The starting design is a 68-residue minibinder modelled against a bacterial DUF4143 domain-containing protein. Nothing here is measured experimentally: all structures and binding effects are computational predictions.

Target: MAESADISQPTAKEWLRILQGLGIIYLLQPFSNNELKRLTKTPKLYFCDTGLCAHLSRWLTHETLMNGAASGHYFENYVVIELLKNYAYARSRANLTYYRDANAKEIDIIVEENNRIHPLEVKKSANPDRREVKKYAFLDKISIERGGGGIICMCEEVVPIDAQDCFIPCNLI

Starting design: MIVKRGDRIFYVMPIPPKEDKNGIYTYLVLNLDKHHYLMNAYVFKASKKDAKKKLDEVLDDPDFYKEN

Co-folded model of the target and the binder:
């Protein structure tokens, strides 16, 4: 059934670790909190700038251009990687995760920083539905303090949605 | 190489991008769902000319899709 030379759990995990260390991929981990149950554990994969190997980066660039129908995934990928770069430049200890539970409730990005959580949705739209932030309400039920959040999108300037959340231009992150 | 089957996207790359002394590459397969969750990863060895056939055998095997 399995080919012994081709199936090695440590081998695939080793290569994933190497690709992350080279800055070729980033695995966004799920948000974890003892007060929440039945959270998804599967990481979400994003492609980074190439570290050292131009050959690996060529297949990402070529295929993403040829598959333009997946443009929403490329926008989310851009946002996640830019956030990671910005926190690295600032030498921040912020932690980025995603939220997904068994009921398929989903938040694209949760930034954990300074004992606060900041929920962020990513939408490739100039005018996304402000009602998207209403799904953040369940975060008030856990003991971690809720910080500001919102929707990262194609708007031209920061626009408040309510007291806690804003539309956030992707070019200002 | 990118292969799409149903709602899955498979990224297949030689790692390292160099064959061994027998002309054999090690290929890493990343199995992503349509939302880019990493469902599993797999390694197989094949020559460059045999890689597509071997990949098809891997992706056609129902055991590849079983959760660990």
């Amino acid at each position: 059934m399995a080919e012994s030379a081709d199936i090695s759990q440590p081998t695939a995990k080793e290569w994933l670790r190497i690709l992350q260390g080279l800055g070729i991929i980033y695995l966004l981990q799920p948000f974890s909190n003892n007060e929440l149950k039945r959270l998804t554990k599967t990481p979400k994969l994003y492609f980074c700038d190439t570290g050292l190997c131009a050959h690996l980066s060529r297949w990402l660039t070529h295929e993403t251009l040829m598959n333009g129908a997946a443009s929403g995934h490329y926008f989310e990928n851009y946002v996640v990687i830019e956030l990671l770069k910005n926190y690295a430049y600032a030498r921040s200890r912020a932690n980025l995760t995603y939220y997904r539970d068994a009921n398929a409730k989903e938040i694209d990005i949760i930034v954990e920083e300074n004992n606060r959580i900041h929920p962020l949705e990513v939408k490739k739209s100039a005018n996304p539905d402000r009602r998207e932030v209403k799904k953040y309400a369940f975060l008030d039920k856990i003991s971690i303090e809720r910080g500001g959040g919102g929707i990262i999108c194609m708007c031209e300037e920061v626009v408040p949605i309510d007291a806690q959340d804003c539309f956030i231009p992707c070019n200002l992150i | 190489m990118i292969v799409k089957r149903g709602d899955r996207i498979f990224y297949v790359m030689p790692i390292p991008p160099k064959e061994d002394k027998n002309g054999i590459y090690t290929y890493l397969v990343l199995n992503l769902d349509k939302h880019h969750y990493l469902m599993n990863a797999y390694v197989f060895k094949a020559s460059k000319k045999d890689a597509k056939k071997k990949l098809d055998e891997v992706l056609d095997d129902p055991d590849f899709y079983k959760e660990n």

The binder's strands lie against the target's helices, with binder I15, P16 and L28 on target W15. A binder loop runs along the target's P43 to L45 segment, pairing backbone to backbone through H36 and L38. Each mutant is compared with the current lead, initially this design.

## Position 63

Q: Binder D63 sits in a loop with no lasting target contact. What does D63E do?

A: The mutant ranks about level, and the lead stays. Glutamate keeps the charge and, despite its extra length, finds no steady partner either.

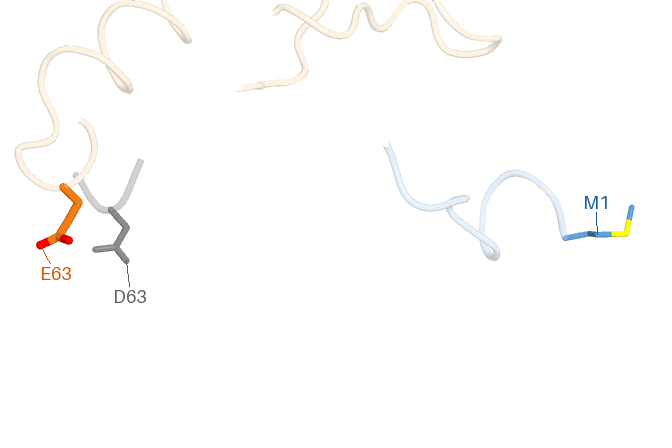
D63E near target M1, with the old side chain gray, the new one orange and target residues blue. These views use one predicted model apiece and draw its polar contacts as dashes; the description keeps to bonds found in a majority of the models.

## Position 15

Q: Binder I15, on the second strand, rests on target W15. How does I15Y fare?

A: It ranks lower. Tyrosine reaches target L19 and L22 as well as W15, so the contacts alone do not explain the drop.

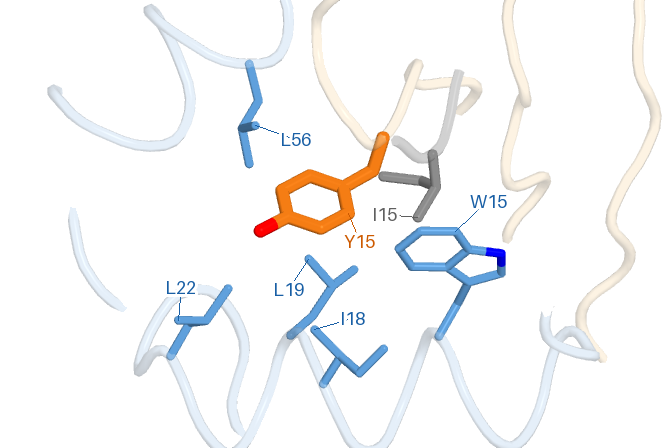
I15Y with target W15, L19 and L22.

## Position 43

Q: On the fourth strand, binder V43 packs against target A12. What follows from V43S?

A: The ranking falls. Serine only grazes target P10 and A12, and is probably too small and polar to replace valine's nonpolar fit.

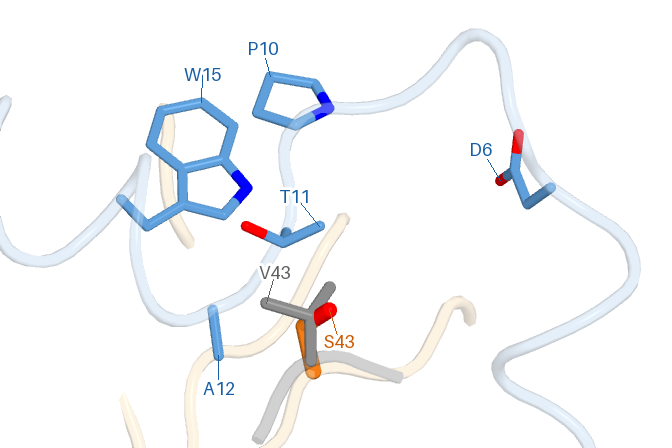
V43S with target P10 and A12.

## Position 35

Q: Binder loop residue H35 just brushes target K44 and H73. Does H35W matter?

A: The ranking hardly moves, and the lead stays. Tryptophan brushes the same residues, so its larger ring apparently goes unused.

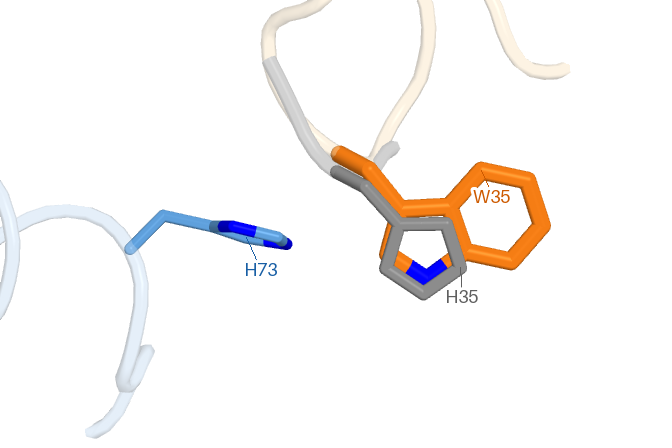
H35W with target H73.

## Position 37

Q: Binder loop residue Y37 lies against target T42, K44, Y98 and R100 and hydrogen-bonds to E106. What about Y37W?

A: This mutant ranks lower. Tryptophan keeps the packing partners but loses the bond to target E106. That loss or the added bulk may be responsible.

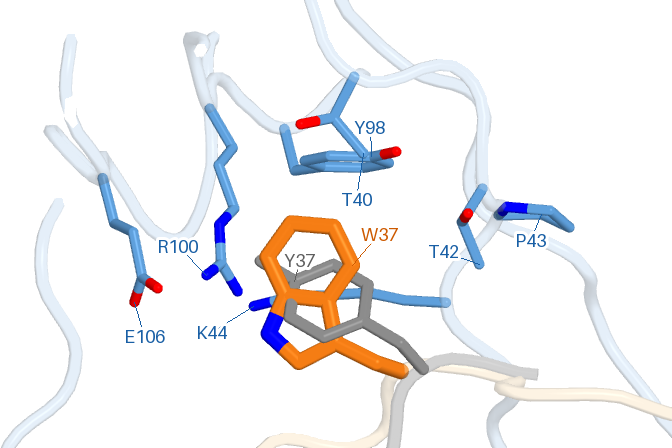
Y37W with target T42, K44, Y98, R100 and E106.

## Position 26

Q: Binder T26, on the third strand, skims target W15. Where does T26M rank?

A: About the same, so it is not kept. Methionine also only skims target W15, while binder L28 loses its contact with that ring.

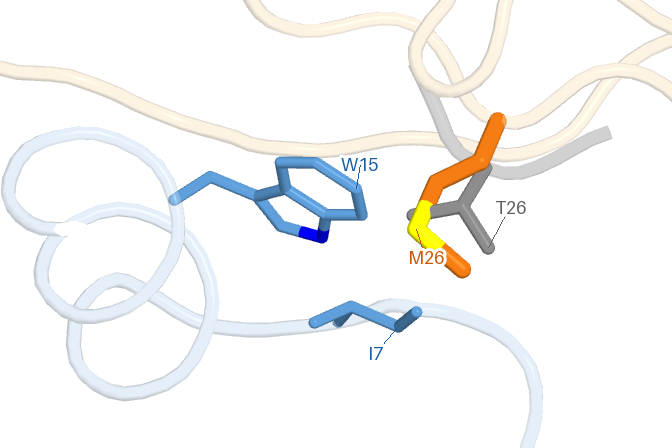
T26M with target W15.

## Position 38

Q: Binder loop residue L38 nestles against target L16 and L45, and its backbone bonds to P43. What happens with L38A?

A: It ranks far lower, and no reliable binding pose emerges. Alanine probably cannot fill the hydrophobic space beside the target's leucines.

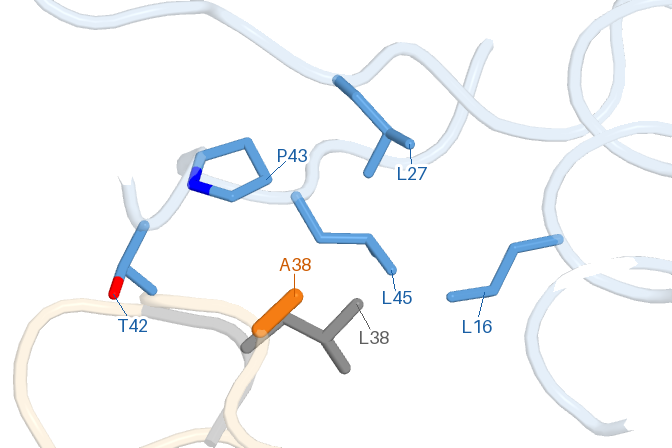
L38A with target L16, P43 and L45.

## Position 36

Q: Binder loop residue H36 pairs with the backbone of target L45 and leans on H73. How does H36L compare?

A: It ranks below the lead. Leucine keeps both contacts and adds target Y46. The cause is unclear, though this spot may prefer a polar side chain.

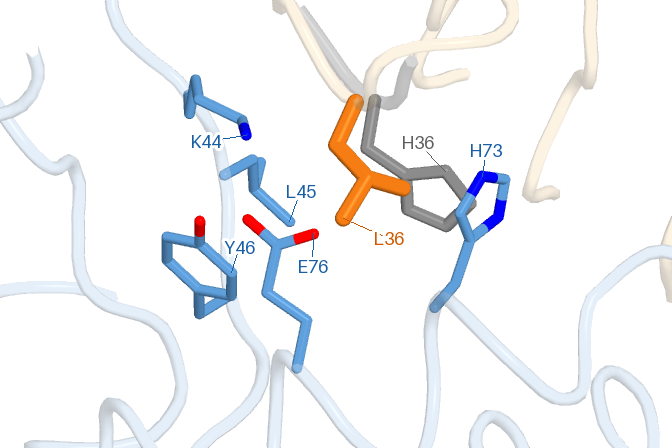
H36L with target L45, Y46 and H73.

## Position 43 again

Q: The lead still has binder V43 on target A12. What does V43R bring?

A: A lower ranking. Arginine lies along target P10 and T11 and hydrogen-bonds to the P10 backbone, but leaves A12. Like serine, it suggests that valine's compact nonpolar contact matters.

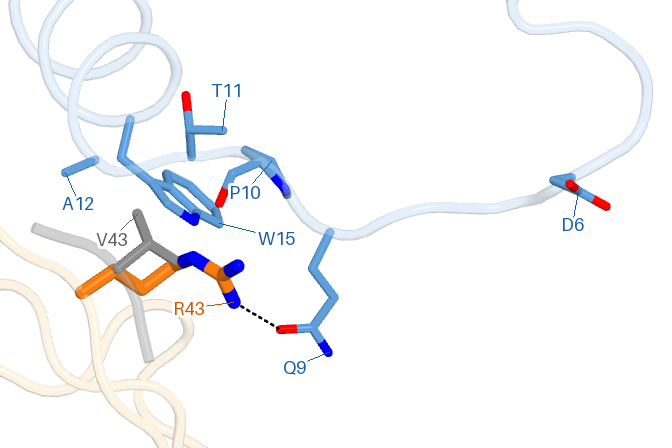
V43R with target P10, T11 and A12.

## Position 38 again

Q: Binder L38 sits against target L16 and L45. How does L38R do?

A: The mutant ranks far lower, with no dependable pose. Arginine's charge is presumably a poor match for these nonpolar neighbours.

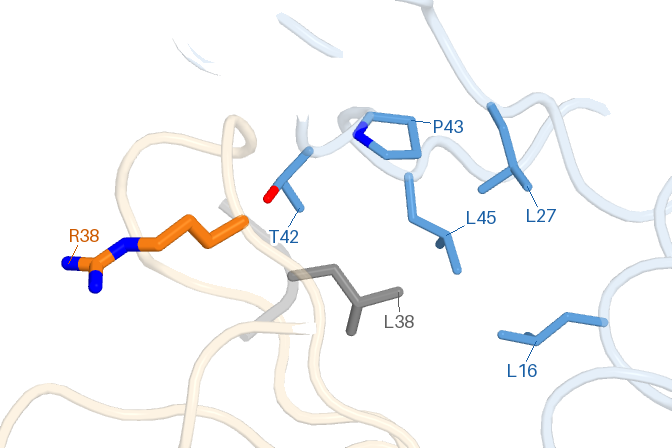
L38R with target L16, P43 and L45.

## Position 44

Q: Binder F44, on the fourth strand, has no steady contact with the target. What comes of F44N?

A: It ranks far lower, and its placement on the target becomes uncertain. Interface contacts cannot explain this; phenylalanine may support the binder's own fold.

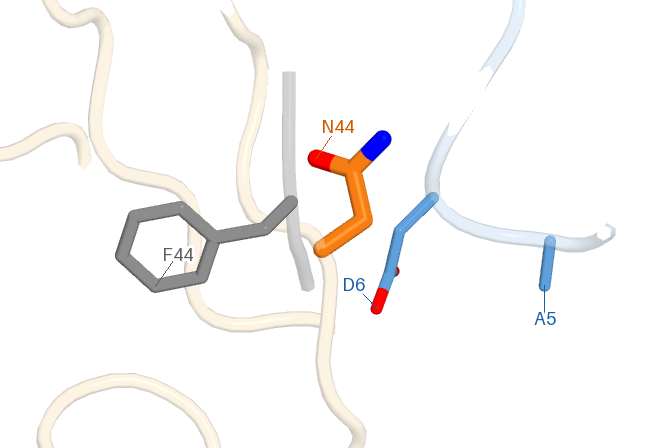
F44N laid onto the earlier design's pose, near target A5 and D6.

## Position 17

Q: Binder P17, on the second strand, lightly touches target H55. What is the effect of P17L?

A: The mutant ranks higher and becomes the current lead. The pose shifts, and leucine settles on target W15 and L19. Binder K18 also meets W15, which I15 and P16 leave, and binder M13 replaces Y11 on target F47. Leucine probably suits this hydrophobic helix face, and removing proline may also free the strand.

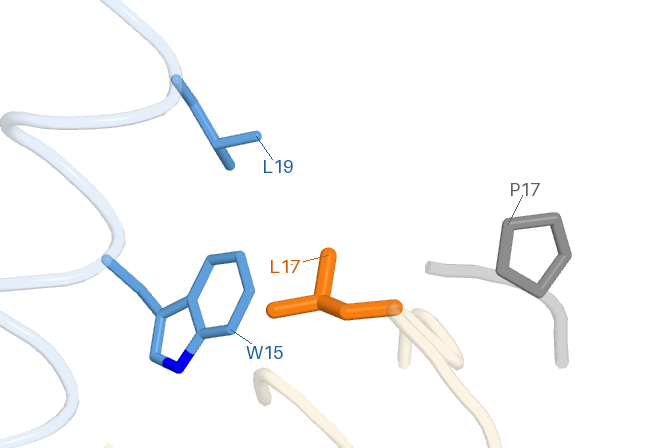
P17L with target W15 and L19, the old binder laid onto the new pose.

## Position 37 again

Q: In the current lead, binder Y37 contacts target T42, K44, Y98 and R100, now without the E106 bond. What does Y37V do?

A: It ranks higher and takes over as lead, carrying P17L along. Valine keeps the same partners, while binder D33 gains a salt bridge to target R100 and binder H35 meets target E106. Given tryptophan's earlier result, a smaller side chain may let the loop settle more comfortably.

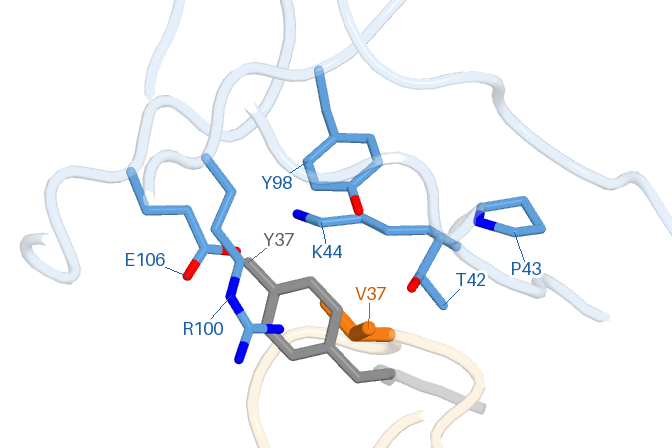
Y37V with target T42, K44, Y98 and R100.

## Position 11

Q: Binder Y11, on the second strand, now rests on target A70 and H73. How does Y11F fare?

A: It ranks far lower. The pose moves, phenylalanine lands on target F47, and binder H36 loses touch with target E76. The hydroxyl may favor the more polar site, although no hydrogen bond from it is evident.

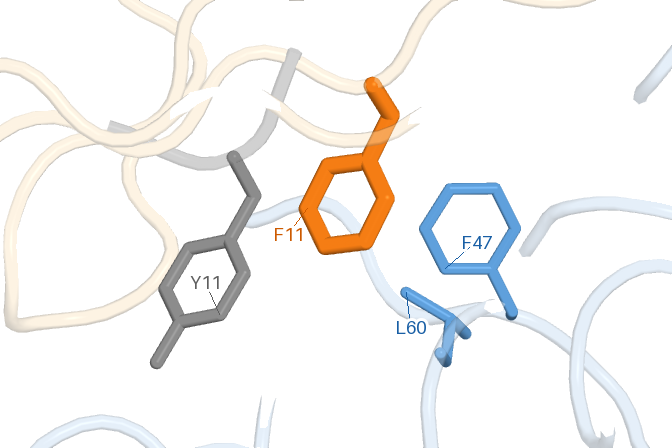
Y11F with target F47 and L60, the old binder laid onto the new pose.

## Position 13

Q: Binder M13, on the second strand, contacts target F47, C53 and W59. Where does M13H land?

A: It ranks higher and joins P17L and Y37V in the current lead. Histidine keeps only target F47, and the salt bridge from binder D33 to target R100 disappears. The contacts do not account for the gain.

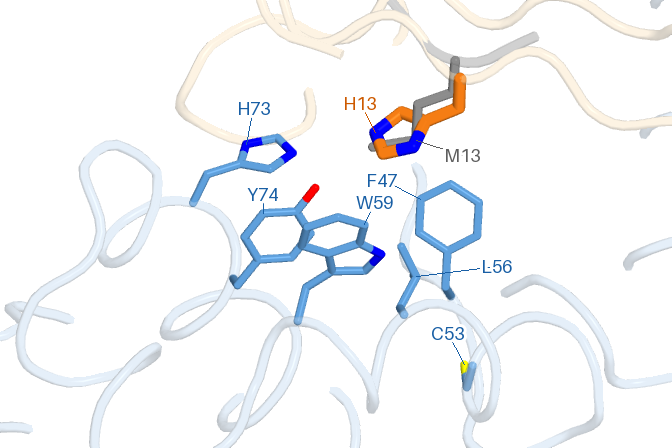
M13H with target F47, C53 and W59.

## Position 36 again

Q: Binder H36 now hydrogen-bonds to target L45 and H73 and is flanked by target Y46, E76 and N77. What about H36F?

A: The ranking drops sharply. The pose shifts, leaving phenylalanine only the backbone pairing with target L45 and packing on H73. Binder Y11 and H13 lose their contacts too. Neither phenylalanine nor leucine can make side-chain hydrogen bonds, which likely explains both results.

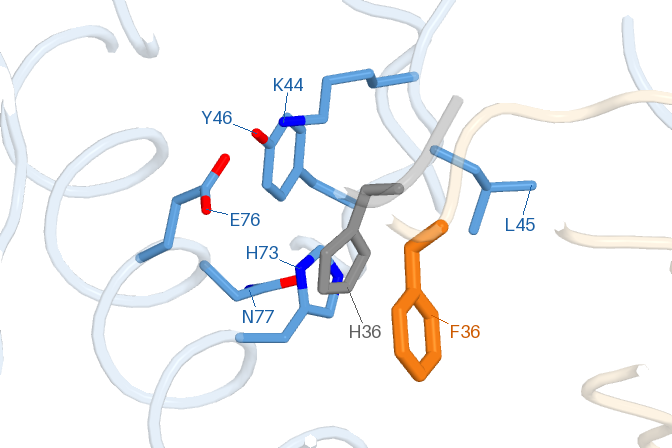
H36F with target L45, Y46, H73, E76 and N77.

## Position 38 in the current lead

Q: Binder L38 still bonds to the backbone of target P43 and packs against L45. What follows from L38Y?

A: It ranks far lower, and no trustworthy pose is found. Tyrosine is probably too bulky for a site that also fares badly with a small or charged residue.

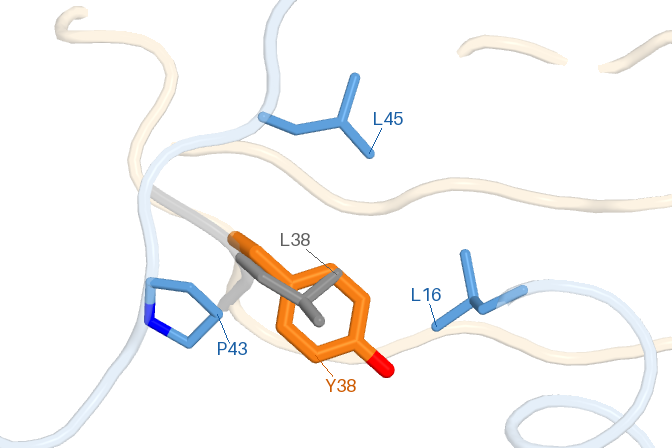
L38Y with target L16, P43 and L45.

## The final design

The best design overall carries M13H, P17L and Y37V. It ranks far higher than the start, and its interface is predicted with confidence.

Final design: MIVKRGDRIFYVHPIPLKEDKNGIYTYLVLNLDKHHVLMNAYVFKASKKDAKKKLDEVLDDPDFYKEN

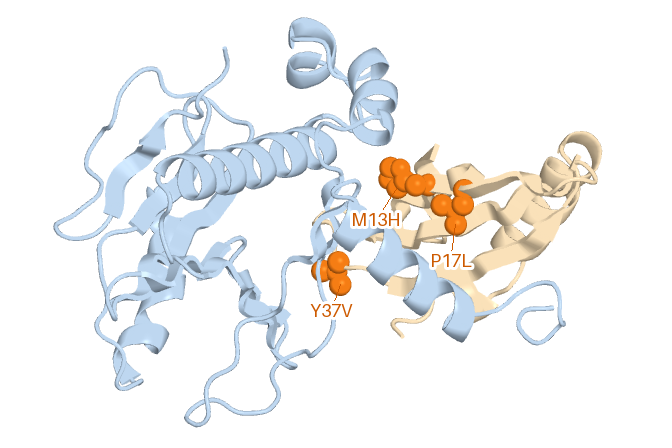
The final complex, with the target pale blue, the binder pale orange and the changed side chains as orange spheres.

## What this target wants

The predictions favor a binder loop paired with the backbone of target P43 to L45. Within it, they favor histidine at 36 for hydrogen bonding around target H73, compact valine at 37 against target T42, K44 and R100, and leucine at 38 against target L45.

On the binder's strands, they favor leucine at 17 on target W15 and L19, valine at 43 on target A12, tyrosine at 11 on target A70 and H73, and histidine at 13 on target F47. Binder L30 and L32 add nonpolar cover for target L45, and binder E67 forms a salt bridge with target R100, though none of these is varied.

The predictions argue against nonpolar replacements at binder 36, tryptophan at 37, small, charged or bulky residues at 38, and polar ones at 43. They also disfavor tyrosine at 15, removing the hydroxyl at 11, and asparagine in place of F44, even though F44 makes no steady target contact.